The surface this nanobody covered was a mostly helical face of a DUF2019 domain-containing protein from Archangiaceae, together with the loop at the target's C-terminal end. All structures and binding outcomes here were computed rather than measured, so they may be mistaken.

Target sequence: MKKARLKTLSTENLIEEFRTLSSEHIRAIREGPLGHANRKYETLVAIRGELRERGSEAKHQLLELLTAPDLGTRFWAASSILTFAPHAGERERAEQVLTELAQTQKNSLGFKASMVLEQWKAGTFNPP

Starting nanobody: EVQLVESGGGLVQPGGSLRLSCAASGFTFSDYWMSWVRQAPGKGLEWIGRINTGGSTLYNPSLKSLVTISRDNSKNTLYLQMNSLRAEDTATYYCARDGKNNPLIMYWGQGTTVTVSS

The predicted pose of the binder on its target:
């Protein structure tokens, strides 16, 4: 999705795209081809950047995805919220989601959640 | 465009050794942490280990004695040395770009297949 098009979309539409793509990204990791996963990653990063520019209302809508039924969506929401200057309660919710994924998922999703937590605790987590 | 291309896979006998390579392009390789992961048939992805920008490694404890990760920043190449291979090491092996200081990453190569067969 081109960056210029992202600016024309409502926050609600960006959140829905984020939810859909995060689910699809995890499915691509499990089923392949992994090239599709890479492209979905790039689009998710672009959407996250636009949501970050929109301020606290976008953050609040993204927070709602922390309880999504899809674990890929939970991961993407939690790791993204950490980059939105979260208040202590918001940070704790995101950390809890990542901790639960790291503890329960014996696959690359759990591994990535544990890496995010490691970098976050070290003060070095700063993704685009 | 970020590209990661794995090579060096193939058929190997139990007890054998194999060195995999990952050629990186489209980014400043020396700025990023890099990882190896693998996927056995019908299984999810298993993390093997990572190497940071300074060359320090951290390994999956269950694989630590079997693998060595290294990098050559002048050649934009990541390496995985595997020794004493077993049938359960049969998998597709992927390199992944981890982070520049701390980025969360989801970039993977297309993989290279290792078959360990008696």
């Amino acid at each position: 999705m081109k960056k210029a098009r992202l600016k024309t979309l409502s926050t609600e539409n960006l959140i829905e795209e984020f939810r859909t793509l995060s689910s699809e990204h995890i499915r691509a990791i499990r089923e392949g081809p992994l090239g599709h996963a890479n492209r979905k990653y790039e689009t998710l990063v672009a959407i996250r950047g636009e949501l970050r520019e929109r301020g606290s209302e976008a953050k609040h809508q993204l927070l709602e995805l922390l309880t999504a039924p899809d674990l890929g969506t939970r991961f993407w929401a939690a790791s993204s919220i950490l980059t939105f200057a979260p208040h202590a309660g918001e940070r704790e919710r995101a950390e809890q989601v990542l901790t639960e994924l790291a503890q329960t998922q014996k696959n690359s999703l759990g591994f990535k959640a544990s890496m995010v937590l490691e970098q976050w605790k070290a003060g070095t987590f700063n993704p685009p | 465009e970020v590209q990661l291309v794995e090579s060096g896979g193939g058929l190997v006998q139990p007890g054998g050794s194999l060195r995999l390579s990952c050629a990186a392009s489209g980014f400043t390789f020396s700025d990023y942490w890099m990882s190896w992961v693998r996927q056995a048939p019908g299984k999810g992805l298993e993390w093997i280990g990572r190497i940071n920008t300074g060359g320090s490694t951290l390994y999956n404890p269950s694989l630590k004695s079997l693998v060595t990760i290294s990098r050559d920043n002048s050649k934009n190449t990541l390496y995985l040395q595997m020794n004493s291979l077993r049938a359960e090491d049969t998998a597709t092996y992927y390199c992944a770009r981890d982070g520049k200081n701390n980025p969360l990453i989801m970039y993977w190569g297309q993989g290279t297949t290792v078959t360990v067969s008696s």

Nanobody positions are numbered sequentially along the chain. In the starting model, framework residues L45, W47, Y94 and W108 lay against target I29, L34, S108 and F111, while CDR3 reached from target Y41 and E42 across K112 to F125. Each variant was made from the current lead and compared with it, and every change was in the nanobody.

The first variant combined N to K at position 101 with Y to T at position 107, both in CDR3. N101 had only grazed target T124, whereas Y107 had rested on target N38, Y41 and E42 and hydrogen bonded to E42. The pair came out behind in the prediction and was dropped. No reliable pose emerged. Losing the tyrosine's contacts was a plausible cause, but the lysine may also have contributed.

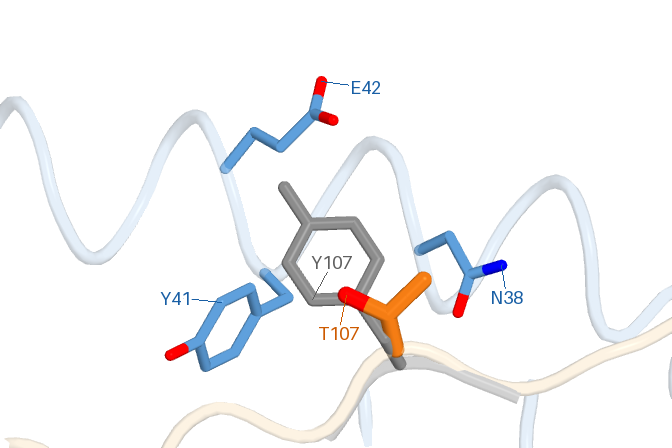
Y to T at position 107, overlaid on the earlier pose, with the old side chain gray, the new one orange and target N38, Y41 and E42 blue. Each close-up shows one of several predicted models, with close polar atoms joined by dashes; the text goes by what most predictions agree on, which may be fewer bonds.

Next came N to G at position 102 and P to E at position 103. N102 had contacted target Q119, F125 and N126, bonding to the N126 backbone, and P103 had just brushed Q119. This variant ranked lower and could not be placed on the target with confidence. Adding glycine while removing proline may have left CDR3 too flexible.

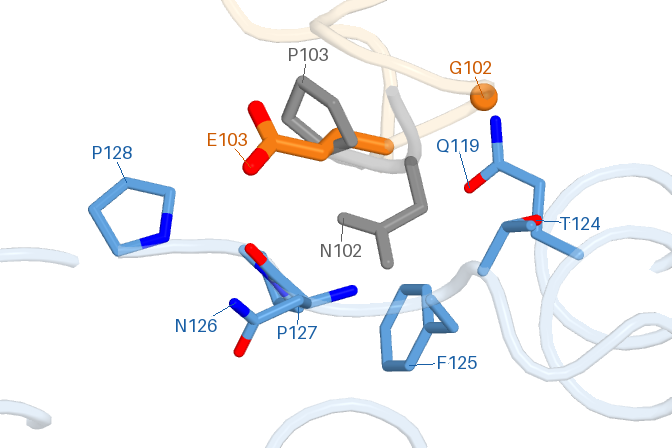
N to G at position 102 and P to E at position 103, overlaid on the earlier pose near target Q119, F125 and N126.

N to L at position 101 was tried alone, replacing the asparagine that skimmed target T124. The prediction put it behind the starting design, again without a dependable pose. So faint an original contact did not explain the loss.

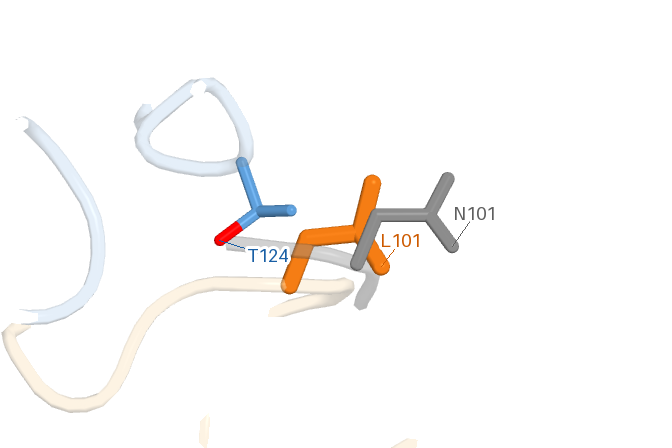
N to L at position 101, beside target T124.

I to K at position 105 replaced a CDR3 residue whose backbone had hydrogen bonded to target K112. It ranked higher and became the current lead. The lysine lay along target Y41 and formed a salt bridge with E42, probably suiting a site that offered a ring for its hydrocarbon stem and an acid for its tip. The pose also shifted, bringing nanobody W33 onto target M115 and Q119 and pairing the L45 backbone with that of target R30, so the benefit may not have been purely local.

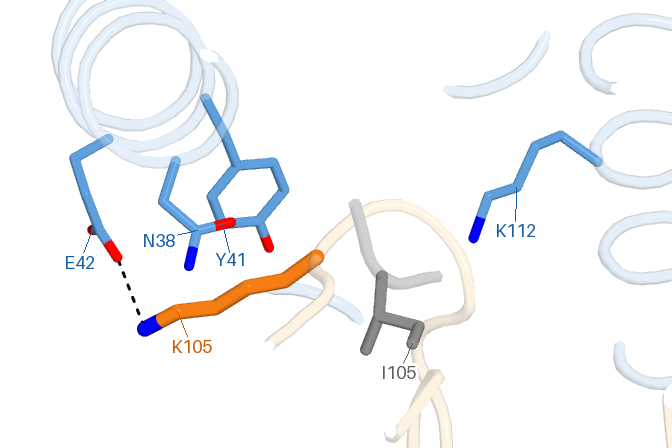
I to K at position 105, with target N38, Y41, E42 and K112.

W to D at position 33, in CDR1, was paired with P to Y at position 103. W33 had covered target M115, E118 and Q119. P103 by now sat against M115, V116, Q119 and F125, its backbone bonded to K112. The variant fell behind the current lead and gave no trustworthy pose. Either an acid near target E118 or a bulky ring in the proline's niche could have been responsible.

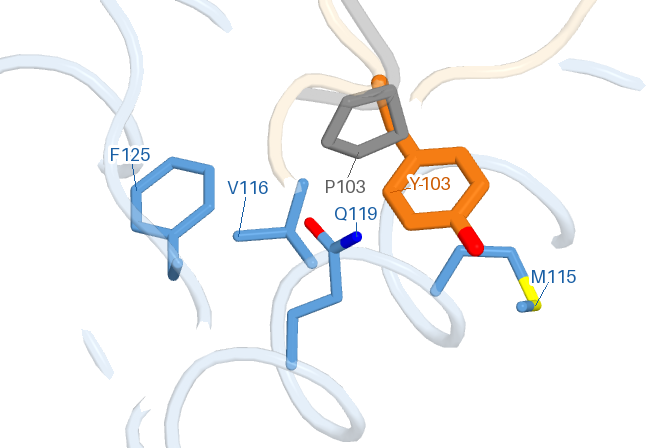
P to Y at position 103, among target M115, V116, Q119 and F125.

Another variant carried N to D at position 102 and M to Q at position 106. N102 had hydrogen bonded to target Y41 and, through its backbone, Q119, while touching P127. M106 had leaned on target K112, with a backbone bond to N38. These changes came out ahead in the prediction, and both were kept. D102 bonded to Y41 and packed against it and P127, and Q106 hydrogen bonded to K112. Polar partners plausibly suited that hydroxyl and amine, though neither change was isolated. The salt bridges from nanobody D98 to target K112 and from K105 to target E42 disappeared, suggesting that neither was essential.

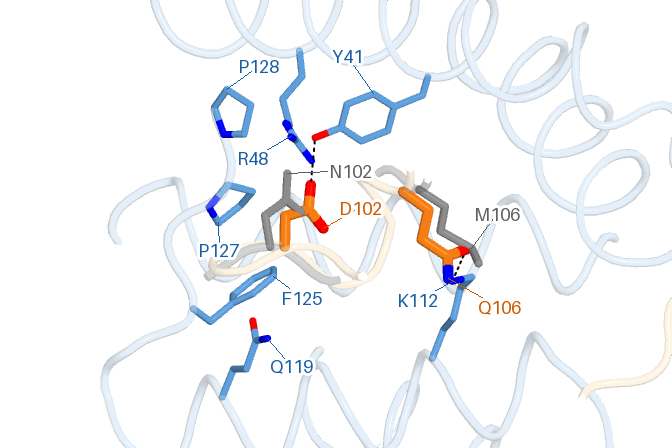
N to D at position 102 and M to Q at position 106, with target Y41, K112 and P127.

L to F at position 104 altered the CDR3 residue nestled among target H25, Y41, F75, W76 and K112. It ranked far lower. Phenylalanine touched the same residues, so the contacts alone gave no explanation. Perhaps a rigid, flat ring fitted this largely aromatic pocket less well than the smaller, branched leucine.

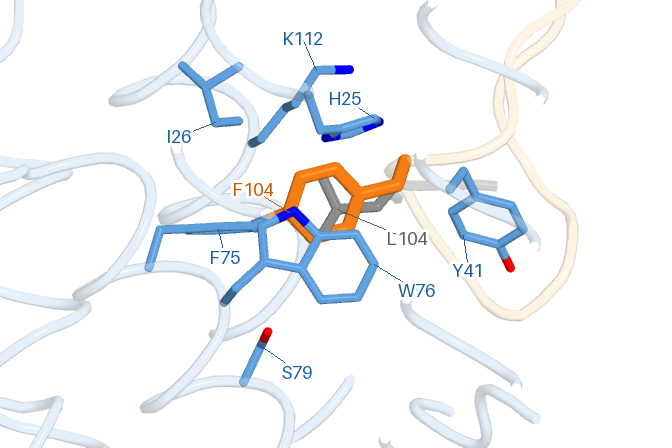
L to F at position 104, among target H25, Y41, F75, W76 and K112.

R to Y at position 50, in CDR2, came with N to T at position 101. R50 had made no lasting target contact, and N101 had lain against target N126, bonded backbone to backbone. Ranking higher, this variant took over as the current lead. Y50 covered target F111 and M115 and hydrogen bonded to E118, T101 added a bond to the N126 backbone, and nanobody D98 regained its salt bridge. Tyrosine seemed well matched to a hydrophobic patch with an acidic edge, but the threonine could share the credit.

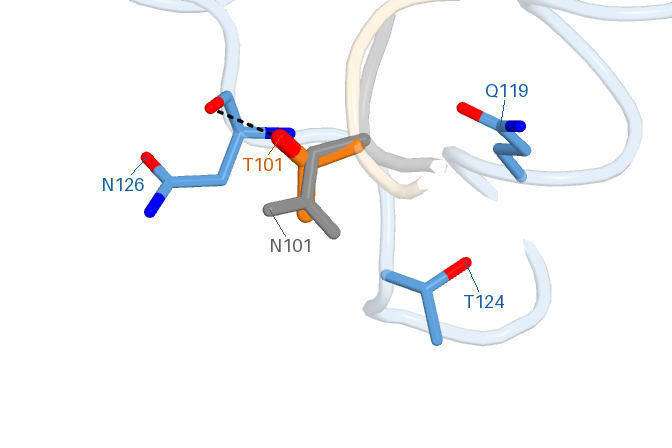
N to T at position 101, near target Q119, T124 and N126.

D to F at position 98 and L to M at position 104 followed, both in CDR3. D98 had bridged to target K112 and touched M115, while L104 had occupied the aromatic pocket. The prediction was about level, so the current lead stayed. F98 retained the M115 contact without the bridge, M104 no longer reached target H25, and nanobody G99 lost its backbone bond to Q119. Both changes may have been tolerated, or their effects may have cancelled.

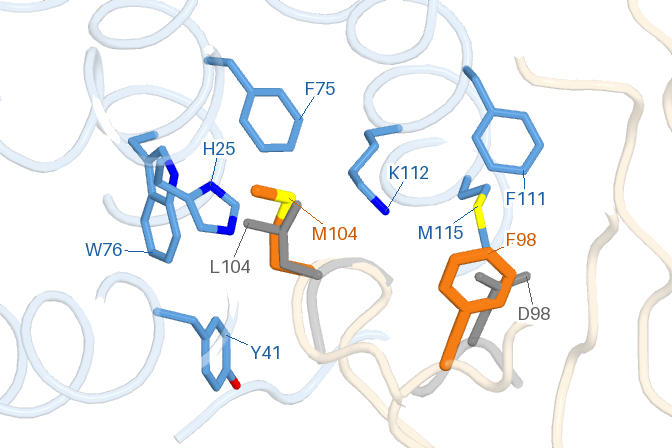
D to F at position 98 and L to M at position 104, with target Y41, W76, K112 and M115.

In CDR2, Y to M at position 50 was combined with N to Y at position 52. Both old residues had hydrogen bonded to target E118, and Y50 had also covered F111 and M115. The result came out far behind in the prediction. M50 held only M115, and Y52 found no stable partner. Giving up the bonds to E118 along with packing on F111 was the likely cost.

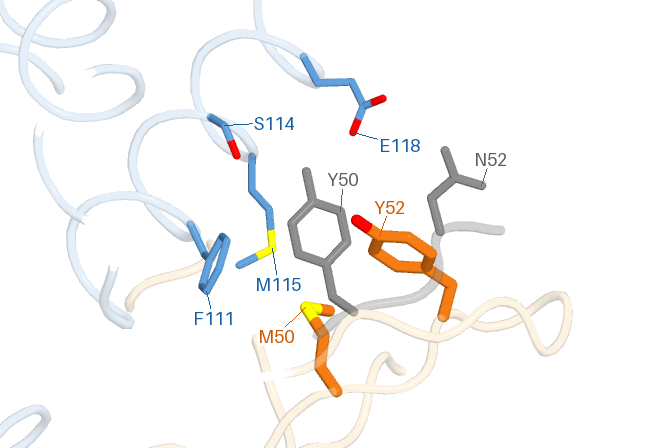
Y to M at position 50 and N to Y at position 52, facing target F111, M115 and E118.

Then came N to H at position 52 and K to H at position 100. N52 had bonded to target E118, and K100, in CDR3, had only skirted Q119 and T124. This pair ranked lower. The histidines reproduced those same contacts, leaving the reason unclear.

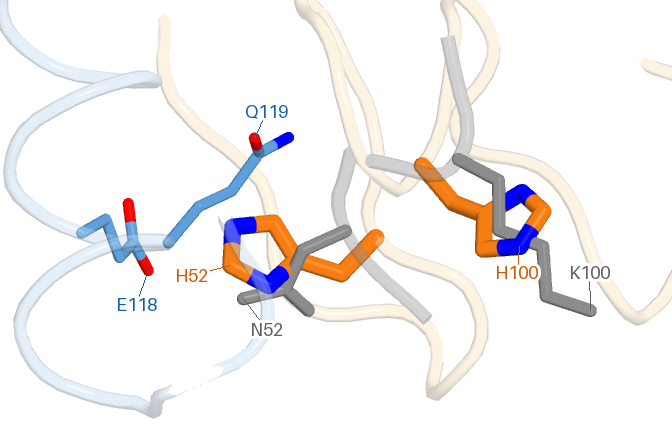
N to H at position 52 and K to H at position 100, with target E118 and Q119.

Y to R at position 50 accompanied Q to E at position 106. Y50 had engaged target F111, M115 and E118, while Q106 had bonded to K112 and, by its backbone, N38. The variant landed far behind the current lead. R50 still touched F111 and formed a salt bridge with E118, as E106 did with K112, but nanobody N52, D98 and G99 lost their bonds to the target. The new charge pairs may have displaced existing partners while costing more to strip of water.

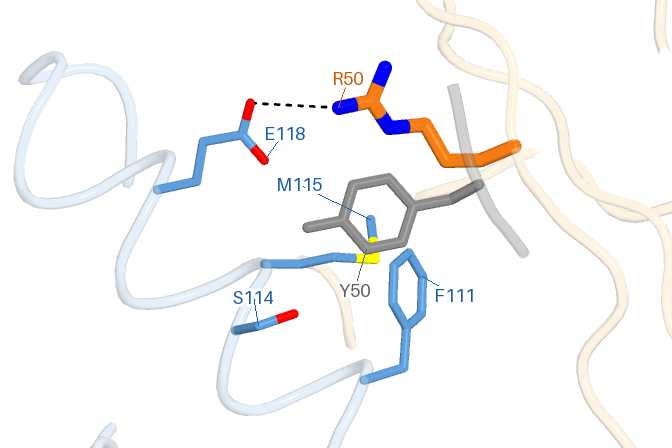
Y to R at position 50, with target F111, S114, M115 and E118.

L to N at position 58, in CDR2, was joined by D to I at position 98. L58 had rested on target F111, and D98 had paired with K112 and touched M115. The prediction placed this variant ahead, and both changes were carried forward. I98 packed against M115, N58 only grazed F111 and S114, and framework W47 gained packing and a hydrogen bond with target N107. A nonpolar neighbour may have suited M115, though phenylalanine at 98 had brought no net gain in its own pairing, and position 58 could have mattered as much.

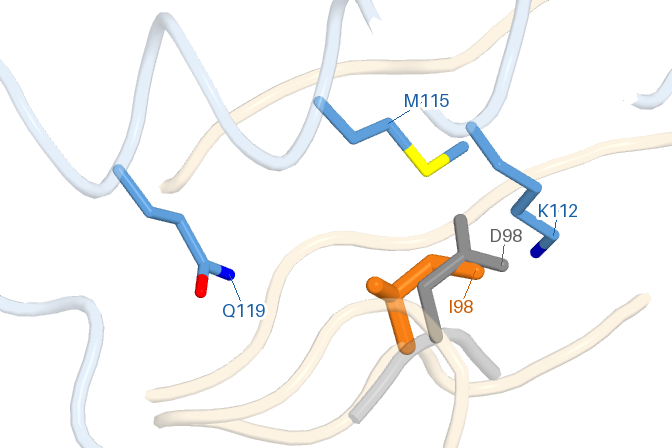
D to I at position 98, near target K112, M115 and Q119.

L to W at position 104 and Q to Y at position 106 replaced the pocket leucine and the glutamine bonded to target K112. Together they ranked far lower. W104 lost target H25 but extended to R48, S79, F125 and P127, while Y106 still bonded to K112 and also touched M115. Broader contact apparently did not mean a better fit, and as with phenylalanine, a ring at 104 may have been too bulky.

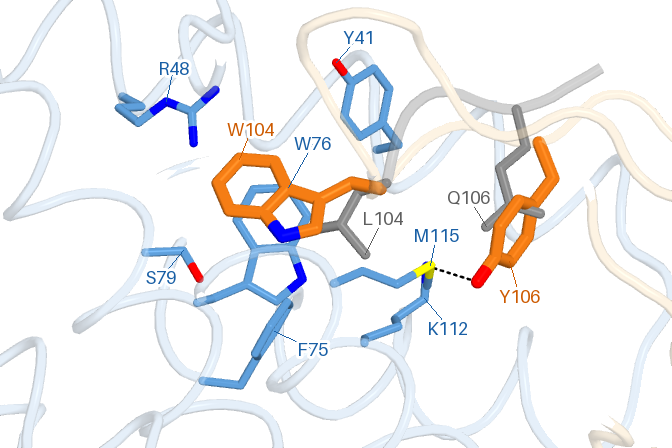
L to W at position 104 and Q to Y at position 106, with target Y41, R48, W76, K112 and M115.

D to G at position 102 was tested with P to A at position 103. D102 had held target Y41 and P127, and P103 had fitted against M115, V116, Q119 and F125. This variant trailed far behind in the prediction. Both small replacements made only glancing contact, and nanobody T101 and L104 lost some of theirs, as might happen if the loop had lost its shape.

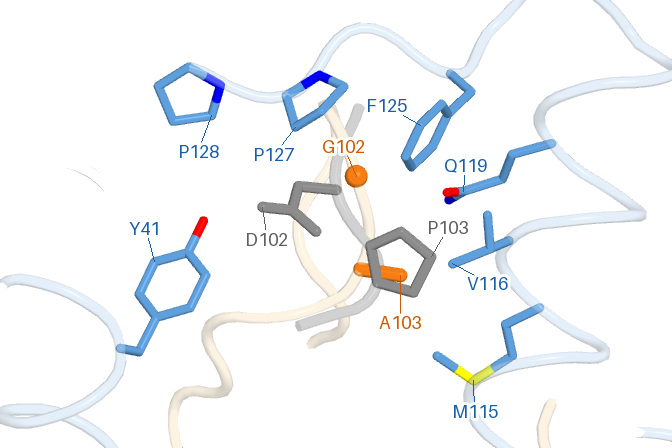
D to G at position 102 and P to A at position 103, with target Y41, M115, F125 and P127.

K to M at position 105 came with Q to W at position 106. K105 had lain on target Y41, and Q106 had hydrogen bonded to K112. The ranking was far lower. M105 contacted target N38 and Y41, W106 touched M115 without bonding to K112, and nanobody W47 and N52 lost their hydrogen bonds to the target. Removing a polar partner from K112 may have hurt, although the two changes could not be separated.

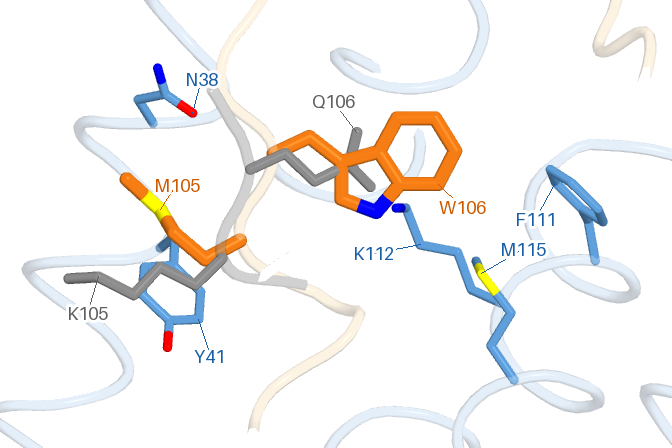
K to M at position 105 and Q to W at position 106, with target N38, Y41, K112 and M115.

The best design overall was the one that added N58 and I98 to the earlier Y50, T101, D102, K105 and Q106. It ranked far higher than the start, with a confidently predicted interface.

Final nanobody: EVQLVESGGGLVQPGGSLRLSCAASGFTFSDYWMSWVRQAPGKGLEWIGYINTGGSTNYNPSLKSLVTISRDNSKNTLYLQMNSLRAEDTATYYCARIGKTDPLKQYWGQGTTVTVSS

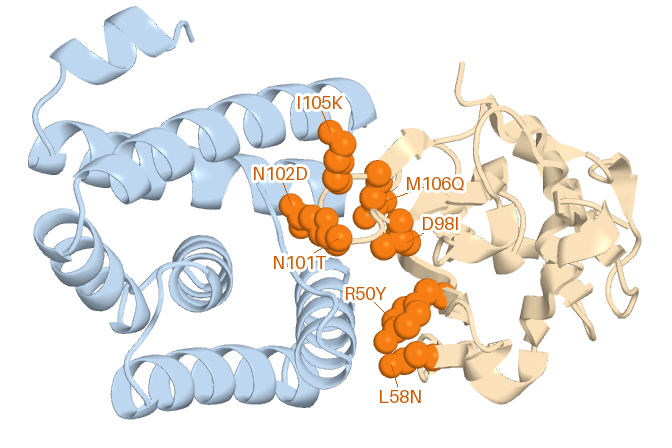
The final complex, with the target pale blue, the nanobody pale orange and side chains that differ from the start as orange spheres.

For this target, the predictions favored a CDR3 with leucine at 104 in the pocket of target H25, Y41, F75 and W76, and proline at 103 against M115, V116 and F125. Around that core they favored polar residues: T101 along target N126, D102 and K105 at Y41, and Q106 at K112. Along the target helix from F111 to Q119, the preferred design offered aromatic W33, W47 and Y50, a nonpolar I98, and hydrogen bonds from Y50 and N52 to target E118. Most of these preferences came from paired changes, so they were firmer for combinations than for single residues. The predictions disfavored aromatic rings at 104, glycine at 102 combined with loss of the proline, stripping the rings from 33 or 50, and trading neutral hydrogen bonds at 50 and 106 for salt bridges.